A helical minibinder against a MarR family regulator

The surface covered by the binder was a largely hydrophobic face of a MarR family winged helix-turn-helix transcriptional regulator from Bacteroidota, formed by its N-terminal and C-terminal helices. The binder, 89 residues long, lay across it using helices 1 and 3. All structures and binding outcomes here were computed, and none was measured.

Target sequence: MDPLDLTHTQFVLLCALAWLSRESDRVTQVDIANQGNADRMMVSKVLRTLEEKKFITRHEHPTDTRAKTIKLTPDGEMVLQKAIICVETVDLDFFNKLGTDLTTFNSTMAALIEQNTKEI

Starting binder: MSPLEKFLVILRARIRHYREKAEELGNDPDPDYRQFLADLDRWEREVDGYIEEARTRPLSPAEEAAIARDGLAIMANMRAGYAVLALKQ

The predicted pose of the binder on its target:
Amino acid sequence: MDPLDLTHTQFVLLCALAWLSRESDRVTQVDIANQGNADRMMVSKVLRTLEEKKFITRHEHPTDTRAKTIKLTPDGEMVLQKAIICVETVDLDFFNKLGTDLTTFNSTMAALIEQNTKEI
Amino acid sequence: MSPLEKFLVILRARIRHYREKAEELGNDPDPDYRQFLADLDRWEREVDGYIEEARTRPLSPAEEAAIARDGLAIMANMRAGYAVLALKQ
Repeated sequence: MDPLDLTHTQFVLLCALAWLSRESDRVTQVDIANQGNADRMMVSKVLRTLEEKKFITRHEHPTDTRAKTIKLTPDGEMVLQKAIICVETVDLDFFNKLGTDLTTFNSTMAALIEQNTKEI
Repeated sequence: MSPLEKFLVILRARIRHYREKAEELGNDPDPDYRQFLADLDRWEREVDGYIEEARTRPLSPAEEAAIARDGLAIMANMRAGYAVLALKQ
């Protein structure tokens, strides 16, 4: 098995971990499951595989000894960055052909989300 | 053309673009490749349905919100599915 291979679920959970890690140095498995709206047993299994691939590490939680904090390794950050570059290359190619830049498209999406929040 | 309809038309074109890019990577019997192509076909049909709905009747704000959320989910899953295939190369 190629250690750089990622499944869809592994990629999604690495993204969730990276996102949560921007605001916390104490991200737990429960946090990742909640962020991904994912089954905790499935998340536990996938995180074990990511640890075996050395894309994450687990550490003792500072205040709850039954919990672990989860961190990206440099290799985990690198594989995630490669995946994002692949996707951004396709997106850039599309929007260049379209003649509308990505910023304009993202603004339309943000407006749709904001409009819906106001209606609630 | 409403902002929602514009978003959906672009998303449909984007799905077609991702299909072309996936086919450039290869068409071997990889289950992930076959699943991704099937997902793209399903997502395109869903988006087509939303476009027709938007063109044939006024949509409530709640209906527009639900469709926008689905469209964003399709976009995220499409990008993740492609990344998986691209990293295998």

Each variant was built on the running best, initially the starting binder. Substitutions always refer to the binder.

1. Carrying K21->N + M75->V + Y82->I + V84->L, the binder was predicted to be far weaker than the starting design. No reliable pose emerged. K21 had formed a salt bridge with target D93, Y82 had rested on target C86 and V90, and V84 had touched target H8, while M75 had no steady partner. Losing the charge pair and the ring may both have mattered.

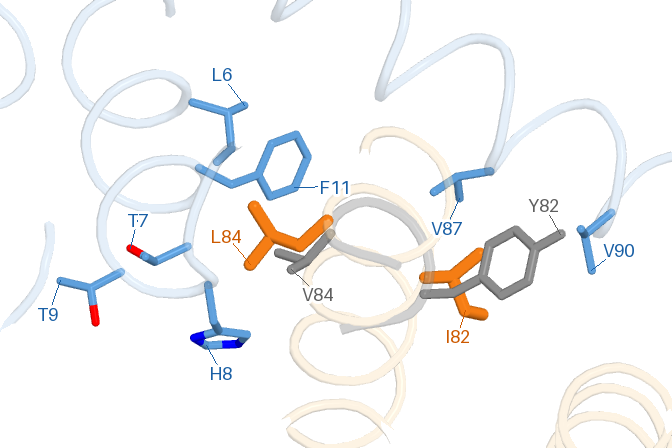
V84->L and Y82->I laid onto the earlier pose near target H8, F11, V87 and V90, with old side chains gray, new ones orange and target residues blue. These views use one predicted model apiece and draw its polar contacts as dashes; the discussion ignores those that don't recur across predictions.

2. If tested, P3->K + M75->I was expected to come out ahead, and it became the running best. On helix 3, I75 reached target F105, which methionine had not steadily touched, while K3 on helix 1 only grazed target T108 and L112. The start of helix 3 also picked up target I113 and Q115. The added hydrophobic packing was a plausible cause, though neither substitution was tried alone.

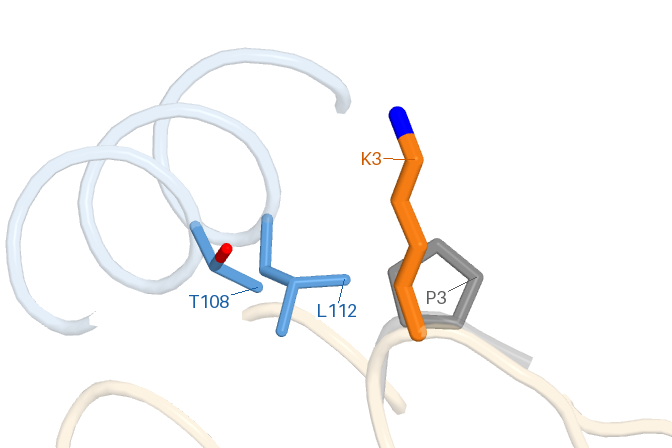
P3->K beside target T108 and L112.

3. What I10->A + R14->L + A83->L did, in the prediction, was sharply reduce binding. The complex had no dependable pose. I10 had sat among target F94, L98 and F105, R14 had paired with target D91, and binder A83 had fitted against target F11 and A83. Alanine may have left a cavity at 10, and leucine may have crowded 83.

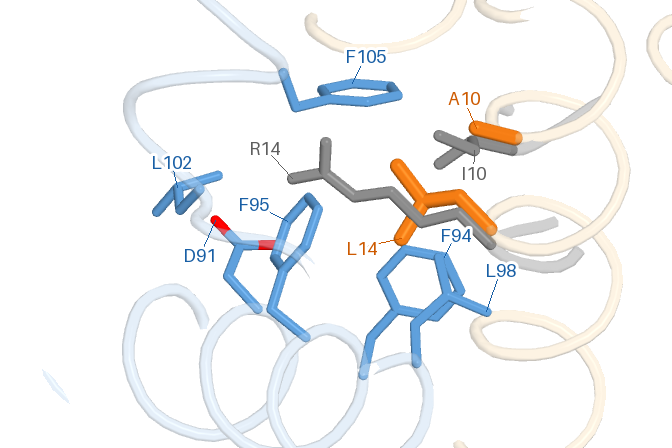
R14->L and I10->A near target D91, F94, F95, L98 and F105.

4. With R14->M + L72->M + A76->F in place, the target was predicted to be engaged better, and all three were carried forward. M14 gave up the salt bridge to target D91 but lay against target F94 and F105, a suitable setting for a flexible nonpolar chain. M72 kept leucine's partners, target M109 and I113, and F76 reached target V12, which alanine had not. Evidently the salt bridge at 14 was dispensable in this combination.

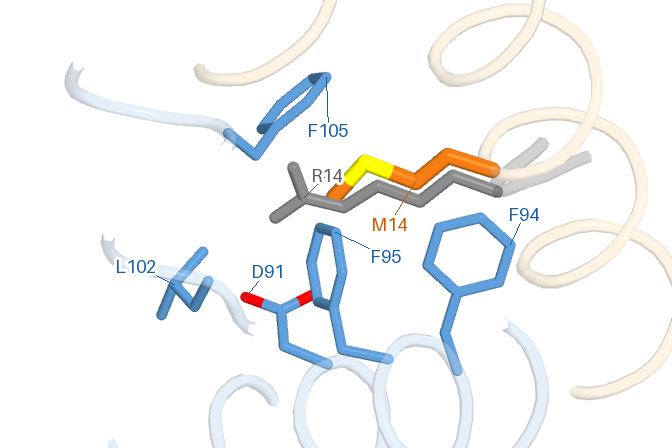
R14->M among target D91, F94, F95 and F105.

5. Carrying L4->Y + F7->W + A13->L + R79->I, the binder was probably much weaker than the running best. It could not be placed with confidence. Three helix 1 side chains grew where packing already existed: position 4 against target L112, 7 against target F105, M109 and L112, and 13 against target F94. R79 also lost the charge that paired with target D91. Crowding, the missing salt bridge or both could have been responsible.

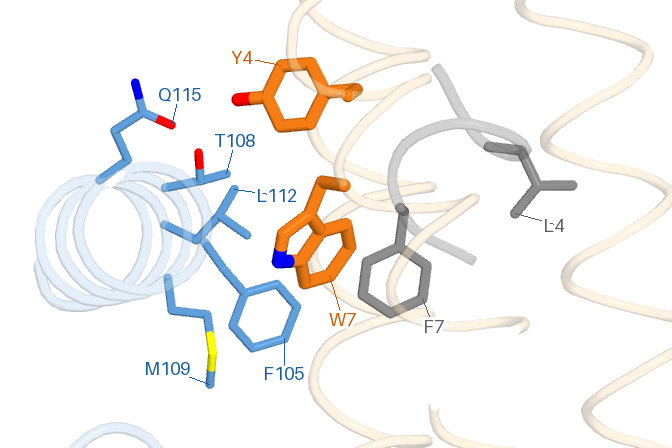
F7->W and L4->Y near target F105, M109 and L112.

6. F7->L + E52->D + G81->H was expected to fall behind the running best. L7 kept target F105 and M109 but traded L112 for T108, and position 52, on helix 2, stayed off the interface. H81 pressed on target H8 and V12 where glycine had hardly made contact, while binder A80 and A83 lost target H8 and F11, respectively. The new ring may have nudged helix 3 away.

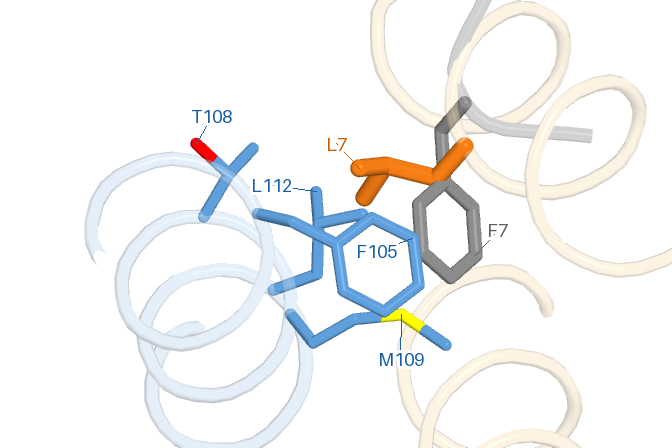
F7->L beside target F105, T108, M109 and L112.

7. The computed effect of A13->Q + E64->D + A65->G + K88->W was a large drop in binding. Q13 still touched target F94, but the shorter D64 lost the hydrogen bond to target Q115, G65 lost the packing on target I113, and W88 found no steady partner. The start of helix 3 seemed to have lost its grip, perhaps also because glycine destabilizes helices.

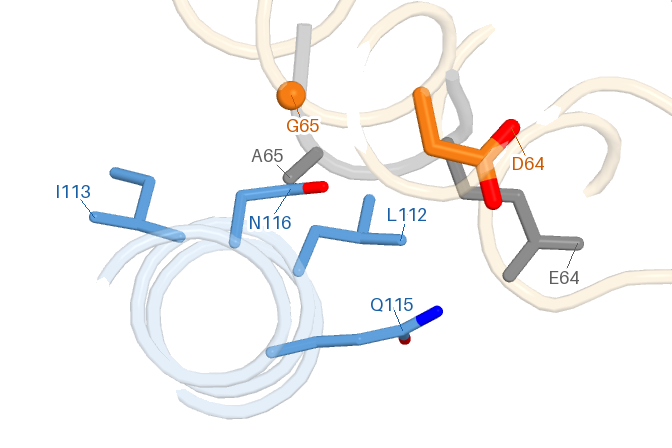
A65->G and E64->D near target I113, Q115 and N116.

8. With A68->L + G81->H, the target was predicted to be held less well than by the running best. L68 touched target L112, as alanine had, and H81 hydrogen-bonded to target H8 and leaned on V12. However, binder A65 and R69 let go of target I113, and P61 of target Q115. The local gains apparently did not cover these losses.

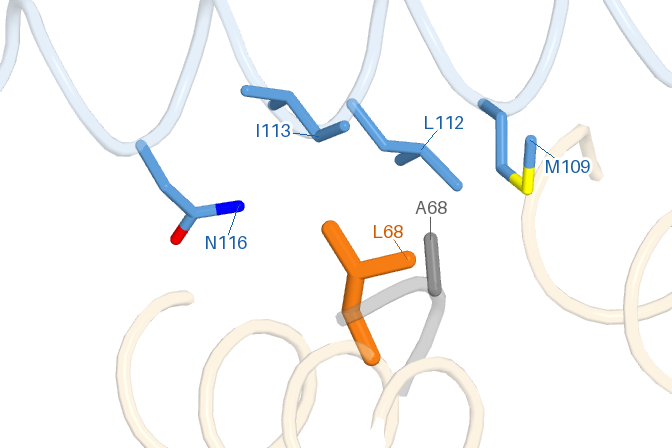
A68->L near target M109, L112 and I113.

9. Carrying F7->L + A80->S + G81->H, the binder was likely to be weaker than the running best. L7 again exchanged target L112 for T108. S80 kept target F11 but lost H8, which now hydrogen-bonded to H81, and binder Y82 and A86 both left target C86. Histidine at 81 had coincided with lost packing along helix 3 each time, suggesting a poor fit.

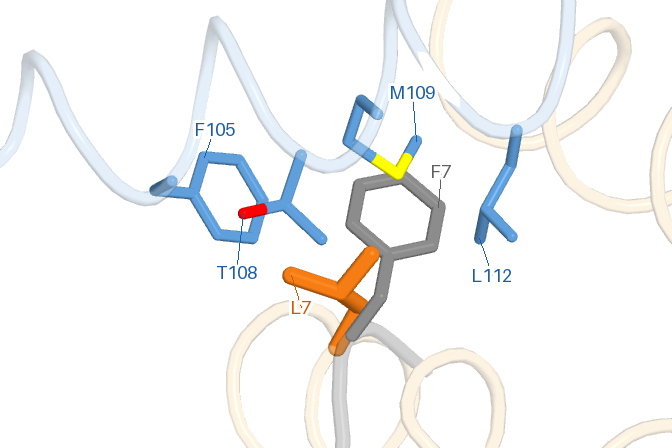
F7->L against target F105, T108 and M109.

10. Y82->F + V84->I was expected to trail the running best. F82 preserved the ring's contacts with target C86 and V90, and I84 added target H8 to F11. Farther off, binder F7 lost target L112 and A65 lost target I113. The local contacts did not explain the decline.

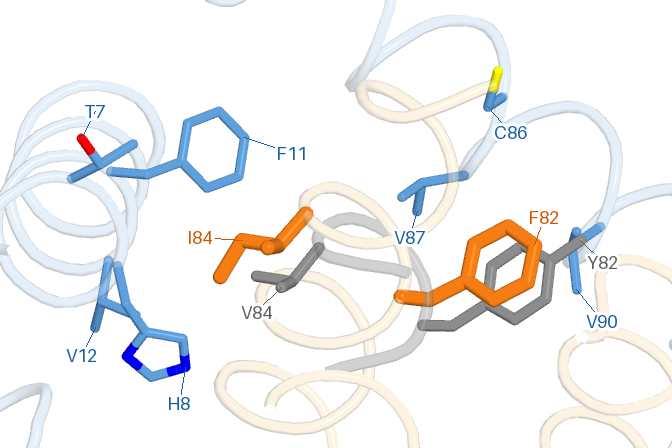
V84->I and Y82->F near target H8, F11, C86 and V90.

11. A65->I + A68->L + R69->K + G81->K reduced predicted binding. I65 moved from target I113 to N116 and I120, and L68 spanned target L112 and I113. K69 lost arginine's contact with target I113, while K81 settled against target H8. Extra hydrophobic reach was not enough here, possibly because of the lost contact at 69 or, once more, a side chain at 81.

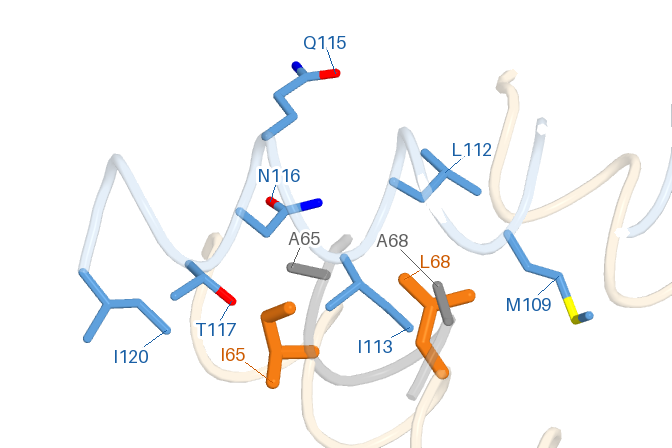
A65->I and A68->L facing target L112, I113, N116 and I120.

12. With F7->L + A65->L + A68->L + A80->S in place, the target was predicted to be bound better, making this the running best. L7 covered target F105, T108, M109 and L112. L65 bridged target I113 and I120, L68 bridged target L112 and I113, and S80 hydrogen-bonded to target H8 while keeping F11. Binder E64 switched its hydrogen bond from target Q115 to N116. Three of these substitutions had appeared in losing variants, always with G81 replaced, so keeping that glycine, adding L65 or both may have made the difference.

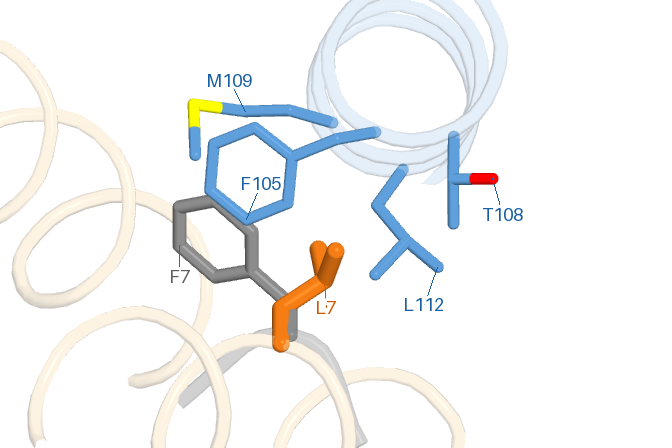
F7->L among target F105, T108, M109 and L112.

13. Carrying K3->R + L65->Y, the binder was probably weaker than the running best. R3 added a hydrogen bond to target Q115, and Y65 added target T117 to I113 and I120. The contacts offered no clear reason for the loss, although an aliphatic chain may suit those two isoleucines better than a bulky ring.

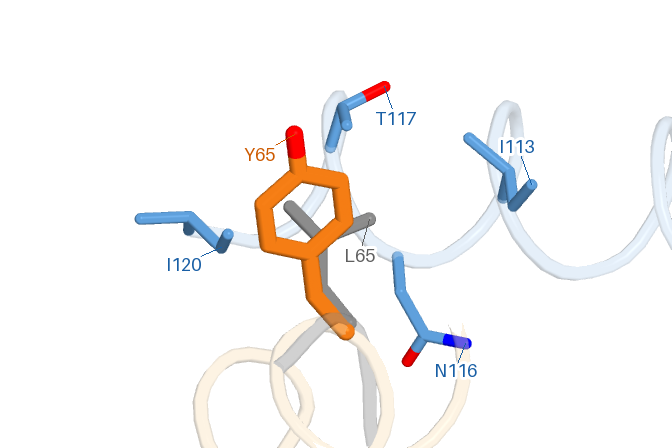
L65->Y near target I113, T117 and I120.

14. Y18->L + F76->R + S80->R was expected to land far behind the running best. No credible pose was obtained. Leucine could not replace the hydrogen bond from Y18 to target D91. The two arginines introduced long, charged chains where F76 had met target V12 and the small S80 had fitted beside target H8 and F11, probably a poor match for that mostly nonpolar patch.

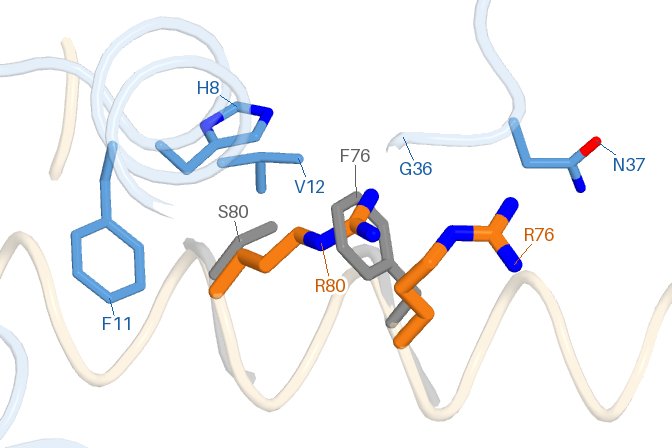
S80->R and F76->R near target H8, F11 and V12.

15. What K3->R + A13->M + E64->D + F76->E did was lower predicted binding. R3 touched target T108 as well as L112, and M13 reached target L98 as well as F94. But D64 only rested against target N116, without the hydrogen bond, and E76 lost target V12. As in variant 7, aspartate seemed too short at 64, and charge again appeared ill suited to 76.

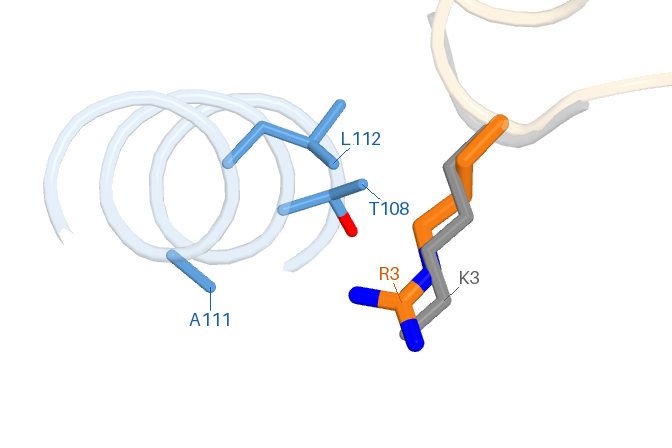
K3->R beside target T108, A111 and L112.

16. With Y18->F + L65->M + L68->Y + L87->K, the target was predicted to be engaged far worse than by the running best. The pose was again uncertain. F18 lacked the hydroxyl that bonded to target D91, and positions 65 and 68 lost the leucines fitted around target I113. K87 put a charge where leucine had packed against target F11, K82 and A83. Any of these could have contributed.

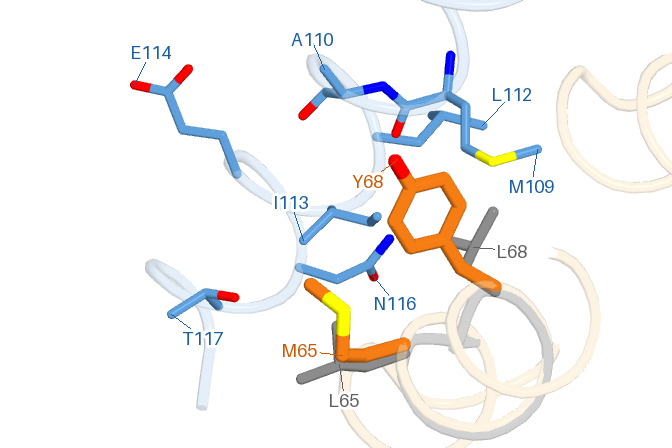
L68->Y and L65->M laid onto the earlier pose near target L112, I113 and N116.

The best design overall was variant 12, with a confidently modelled interface and far better predicted binding than the start. It carried P3->K + F7->L + R14->M + A65->L + A68->L + L72->M + M75->I + A76->F + A80->S.

Final binder: MSKLEKLLVILRAMIRHYREKAEELGNDPDPDYRQFLADLDRWEREVDGYIEEARTRPLSPAEELAILRDGMAIIFNMRSGYAVLALKQ

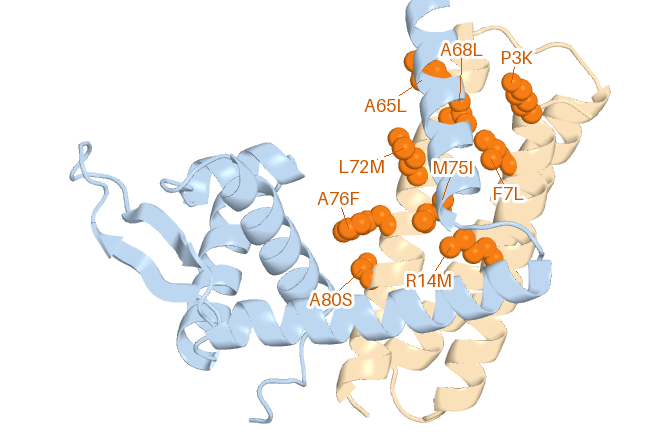
The whole final complex, with the target pale blue, the binder pale orange and side chains that differ from the start as orange spheres.

The predictions favored continuous hydrophobic cover of the target's C-terminal helices, although substitutions always came in groups, so individual preferences remained inferences. Binder L7, I10, M14 and I75 covered the stretch from target F94 to L112, and L65, L68 and M72 surrounded target I113 and extended to I120. Against the target's N-terminal helix, the favored arrangement was a ring at 76, small residues at 80 and 83, and aliphatic ones at 84 and 87, with Y82 on target C86 and V90 nearby.

The best design also kept its polar anchors: binder H17 and K21 to target D93, Y18 and R79 to target D91, and E64 to target N116. The predictions argued against removing or shortening the anchors that were varied, replacing G81, placing charge at 76, 80 or 87, enlarging A13, or putting bulky aromatics at 65 and 68.